Mutating a nanobody against a Streptomyces CBM6 domain-containing protein

Target sequence: MLERGLAGADFDEQSGVAIVDRTKTAGDAVAPAHGGTAELVHRFCDFGAGVREVTARVAGEGTVELSLDGGPVLATLTLDTPTDGPYAYTDLTAGLVADGVHDVRLRLRGPLRLAHVGFSG

Starting nanobody: QVQLVESGGGLVQAGGSLRLSCAASGSISNFFEMGWYRQAPGKQRELVAVIYGGRRTYYADSVEGRSTISSDNAKNTVYLQLSSLKPEDTAVYYCNAEVPDDDRPGEAVDYWGQGTQVTVSS

The site on the target combines strand residues, including V17 to D21 and R113, with loops carrying K24, A33, H34, G60, E61, P82 to Y87, and P111. The nanobody meets it mainly through its three binding loops, CDR1, CDR2 and CDR3. Residues are numbered sequentially along each chain, without an antibody numbering scheme. However plausible they look, all structures and binding effects here are computed, not measured.

1. Y52W enlarges a CDR2 tyrosine that rests against the target's G85 and P86. Is this variant predicted to strengthen or weaken binding? It is predicted to strengthen it, and becomes the running best. Tryptophan keeps the same partners, although the binder's E33 loses its salt bridge to target R113. Glycine and proline offer a shallow surface that a broader ring may cover better.

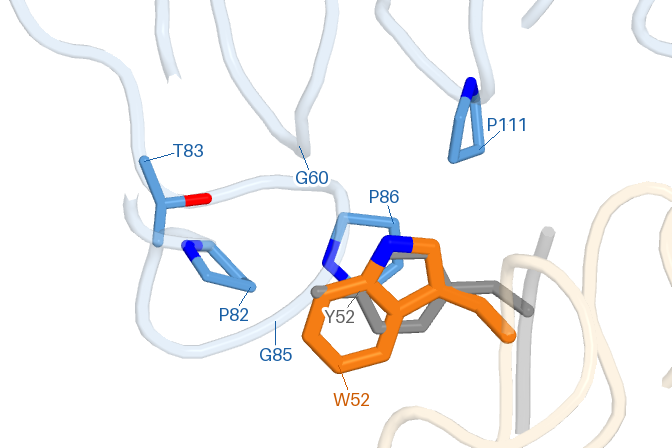
Y52W near target G85 and P86, with the old side chain gray, the new one orange and the target's residues blue. Dashes in these pictures mark polar contacts in a single prediction; the description keeps to bonds found in a majority of the models.

2. E98Q removes the charge from a CDR3 glutamate. That residue forms a salt bridge with target R113, lies against V20 and D21, and hydrogen-bonds to the backbone of D21 despite their shared negative charge. Does predicted binding go up, go down or stay flat? Down, sharply, and no reliable bound arrangement emerges. The attraction to R113 probably matters more than any repulsion from D21.

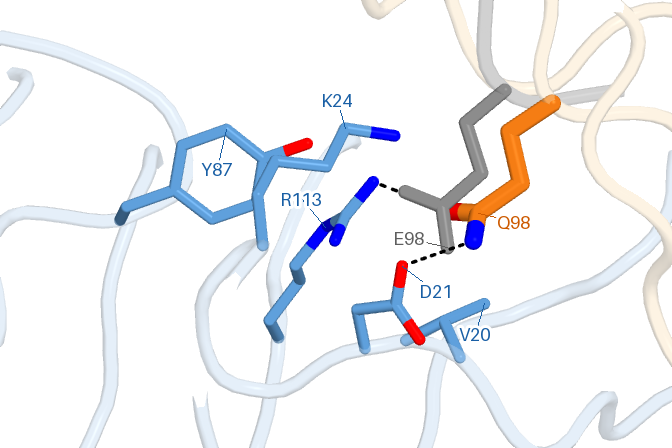
E98Q with target V20, D21 and R113.

3. W52L puts a branched aliphatic side chain in place of the CDR2 ring lying on target G85 and P86. Would this be expected to mature affinity? No, predicted affinity erodes badly, and the nanobody can no longer be placed with confidence. Leucine is hydrophobic too, but it seems to lack the broad, flat face this patch needs.

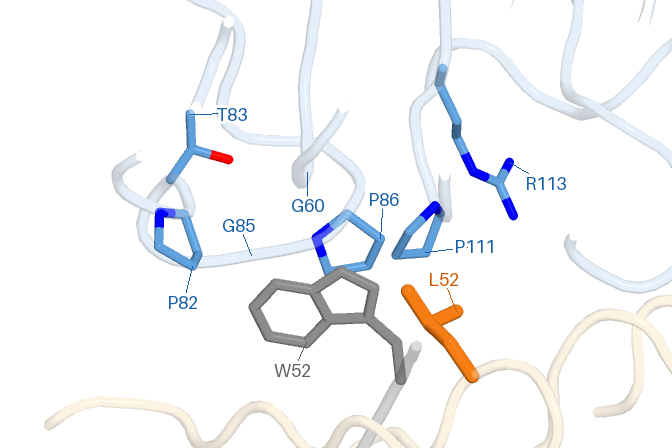
W52L with target G85, P86 and neighboring residues.

4. E98D keeps the negative charge but shortens the side chain that reaches target R113 and the D21 backbone. How would it change the modelled interaction? It would weaken it greatly, leaving no dependable model of the complex. Aspartate may fall short of those partners. Read alongside round 2, this suggests that the position needs both charge and length.

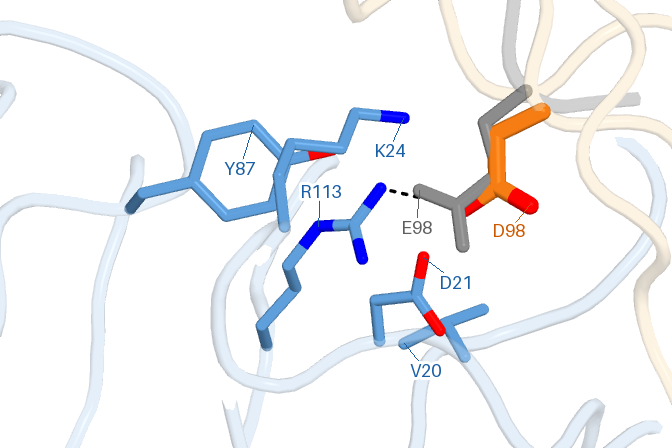
E98D with target V20, D21 and R113.

5. G106P replaces a flexible CDR3 glycine whose backbone hydrogen-bonds to the backbone of target I19. Should we expect stronger or weaker binding? Much stronger, by prediction, so the running best now carries Y52W/G106P. Proline keeps the backbone bond and adds side-chain contact with I19, while the binder's D102 gains a hydrogen bond to target H34. Because proline restricts backbone rotation, it may hold CDR3 in a shape that fits the target's strand.

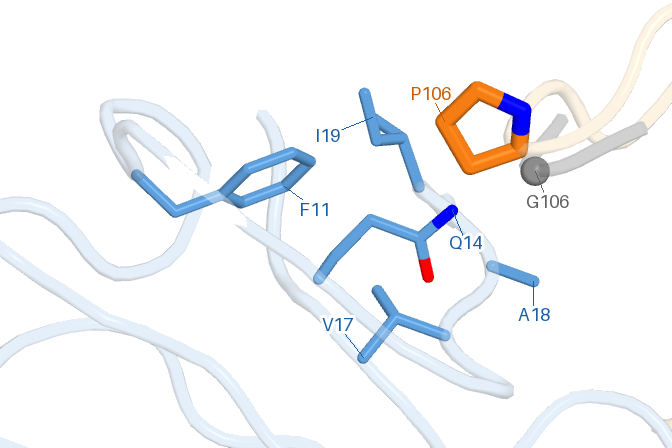
G106P beside target V17, A18 and I19.

6. F32Y adds a hydroxyl to a CDR1 ring that sits against target A18, V20 and A33. Up, down or flat for predicted binding? Down. Tyrosine touches H34 but leaves V20. Elsewhere, the binder's V50 gains contact with target P86, but P100 loses H34, and W52 loses G60 and P82, which it reaches in the running best. The hydroxyl probably fits this nonpolar patch poorly and nudges the whole interface.

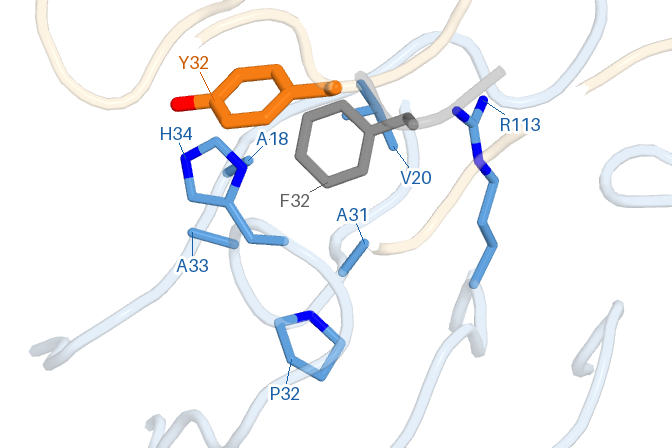
F32Y with target A18, V20, A33 and H34.

7. D110G strips the side chain from a CDR3 aspartate that leans on target K24 and forms a salt bridge with it, close to the like-charged D21. Is this an affinity-maturing change in the model? No, predicted affinity falls. Glycine makes no lasting contact with the target. Losing a polar partner for K24 likely costs more than is saved by removing a charge near D21, and the loop may also loosen.

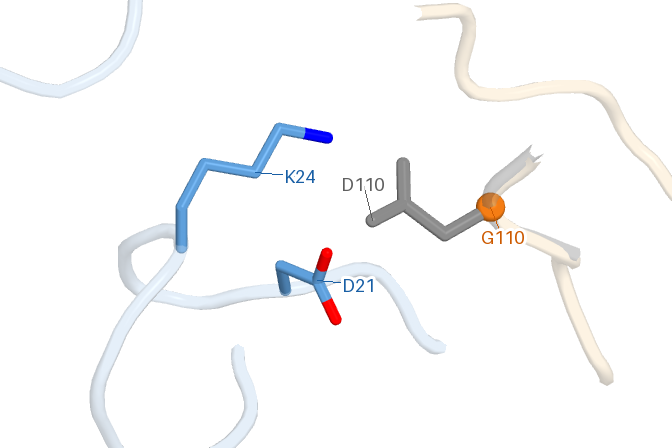
D110G with target D21 and K24.

8. P106Y swaps in a large aromatic residue for the CDR3 proline that touches target I19 and bonds to its backbone. What would this do to the predicted interaction? It would weaken it considerably. Tyrosine keeps both contacts with I19, but the bond from binder D102 to target H34 disappears. Touching I19 is apparently not enough, which supports the idea that proline helps by shaping the loop.

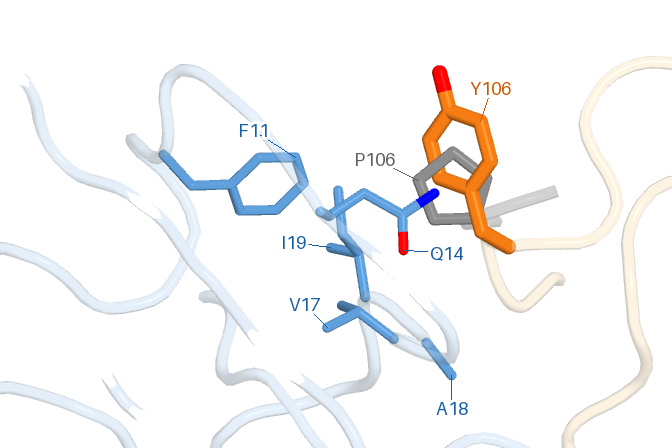
P106Y beside target V17, A18 and I19.

9. R56N shortens and neutralizes a CDR2 arginine that forms a salt bridge with target E61 and lies against P82 and P111. Is binding predicted to strengthen or weaken? Neither; it stays about the same, and the running best keeps arginine. Asparagine hydrogen-bonds to E61 and still touches P82, though not P111. A neutral polar partner seems sufficient for E61.

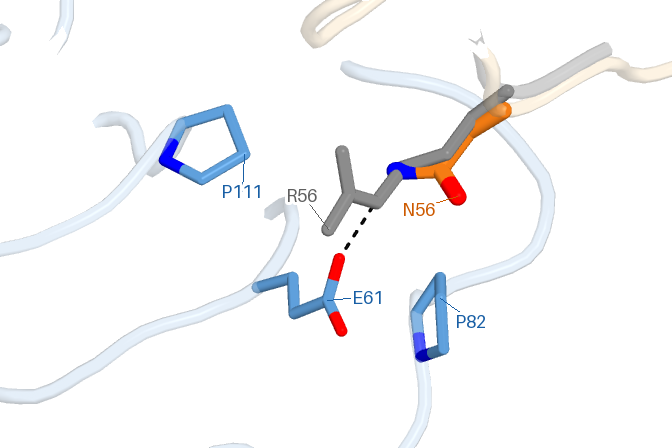
R56N with target E61, P82 and P111.

10. R56K exchanges that same arginine, with its links to target E61, P82 and P111, for another positive residue. Does the binding prediction rise, fall or stay flat? It stays roughly flat, and the mutation is not kept. Lysine preserves the salt bridge and lies against E61 and P82. Neither it nor the binder's W52 touches P111, so that contact appears dispensable.

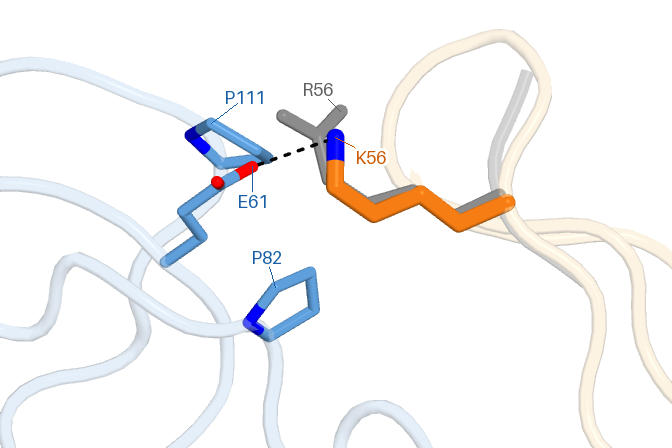
R56K with target E61, P82 and P111.

11. W52F shrinks the CDR2 ring, which in the running best spans target G60, P82, G85, P86 and P111. Would the model count this as affinity maturation? No, predicted affinity drops steeply. Phenylalanine reaches only G85 and P86, and new contacts from binder E33 to target Y87 and from binder V50 to target P86 do not compensate. Being aromatic is apparently insufficient without the breadth of tryptophan's fused rings.

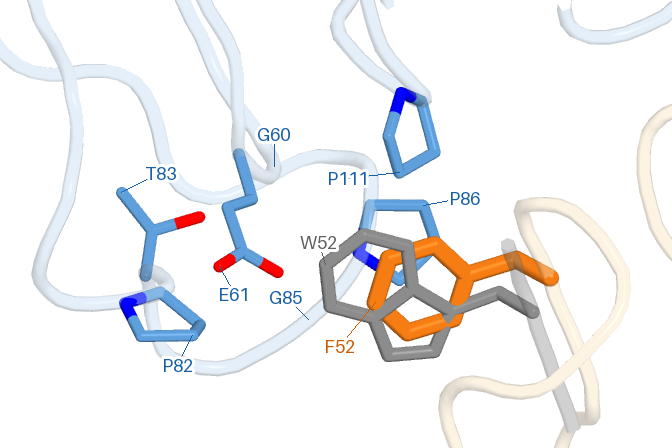
W52F with target G60, P82, G85, P86 and P111.

12. Y58F removes the hydroxyl from a CDR2 tyrosine resting on target D84 and G85. How would the computed interaction respond? It likely wouldn't change, and tyrosine stays in the running best. Phenylalanine touches the same residues, suggesting that the ring makes the contact and the hydroxyl adds little.

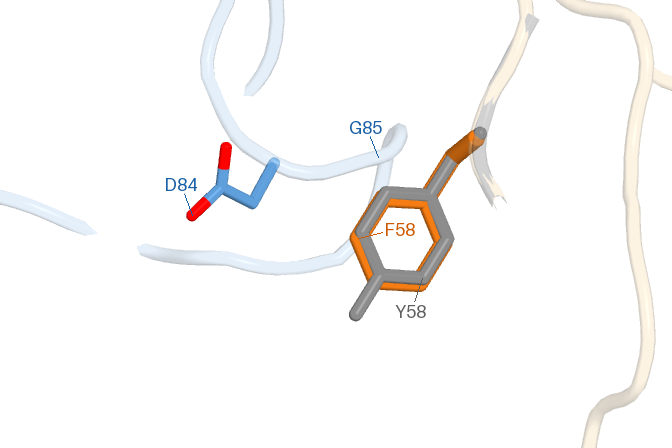
Y58F with target D84 and G85.

13. R56H places a compact polar ring where the CDR2 arginine pairs with target E61 and touches P82 and P111. Is the forecast stronger or weaker binding? Neither; it is about level, so arginine remains. Histidine hydrogen-bonds to E61 and keeps P82 but not P111, much as asparagine does. The bond from binder D102 to target H34 also goes without evident cost, so its loss alone is unlikely to explain round 8.

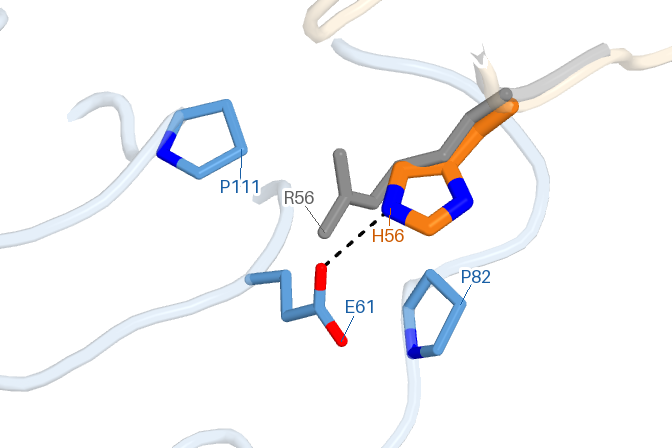
R56H with target E61, P82 and P111.

14. W52V puts a small, branched side chain where the CDR2 tryptophan covers target G60, P82, G85, P86 and P111. Up, down or flat for expected binding? Far down, with no trustworthy placement on the target. Valine is probably too short to cover this surface, in line with the results for leucine and phenylalanine.

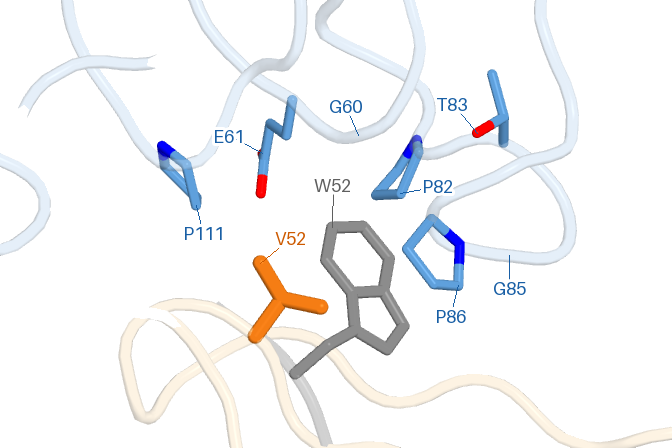
W52V with target G60, P82, G85, P86 and P111.

15. D110N neutralizes, at similar size, the CDR3 aspartate that pairs with target K24 and sits near D21. Would this be predicted to mature affinity? No, predicted affinity stays about flat, and the mutation is not carried forward. Asparagine hydrogen-bonds to both D21 and K24, while the binder's E98 gains a salt bridge to K24. These contacts plausibly offset the lost charge pair. Set against glycine in round 7, this suggests that a polar side chain matters here more than a charge does.

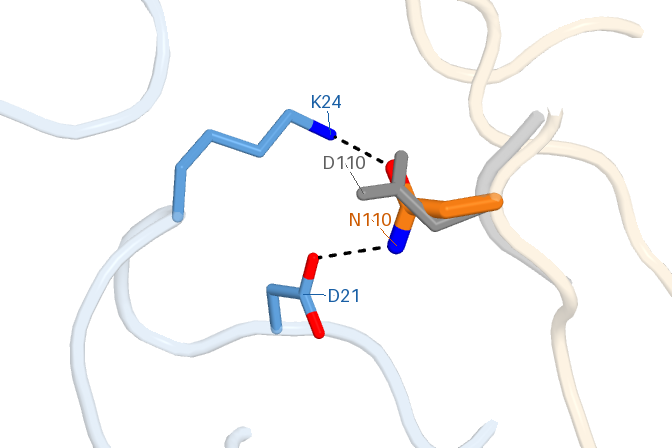
D110N with target D21 and K24.

The best design overall is Y52W/G106P. It is predicted to bind much better than the starting nanobody, and its interface is modelled with confidence.

Final nanobody: QVQLVESGGGLVQAGGSLRLSCAASGSISNFFEMGWYRQAPGKQRELVAVIWGGRRTYYADSVEGRSTISSDNAKNTVYLQLSSLKPEDTAVYYCNAEVPDDDRPPEAVDYWGQGTQVTVSS

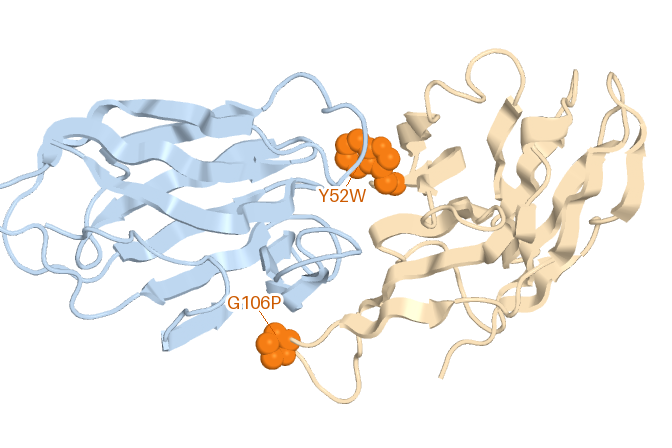
The whole final complex, with the target pale blue, the binder pale orange and the changed side chains, W52 and P106, as orange spheres.

What does this target want from a binder? The predictions favor tryptophan at binder position 52, spread across the target's glycine- and proline-rich loops, and glutamate at 98, with the charge and reach to meet target R113. They favor proline at 106, where CDR3 bonds to the backbone of target I19, and phenylalanine at 32, against nonpolar A18, V20 and A33. Binder E33, Y37 and N96 also contact target K24, and binder A108 bonds to I19, but these positions remain untested.

The predictions allow more freedom elsewhere in the binder. Position 110 accepts aspartate or asparagine as a partner for target K24, position 56 accepts arginine, lysine, asparagine or histidine facing target E61, and position 58 accepts tyrosine or phenylalanine. They argue against a smaller side chain at 52, a shorter or neutral one at 98, glycine or tyrosine at 106, an added hydroxyl at 32, and removing the side chain at 110.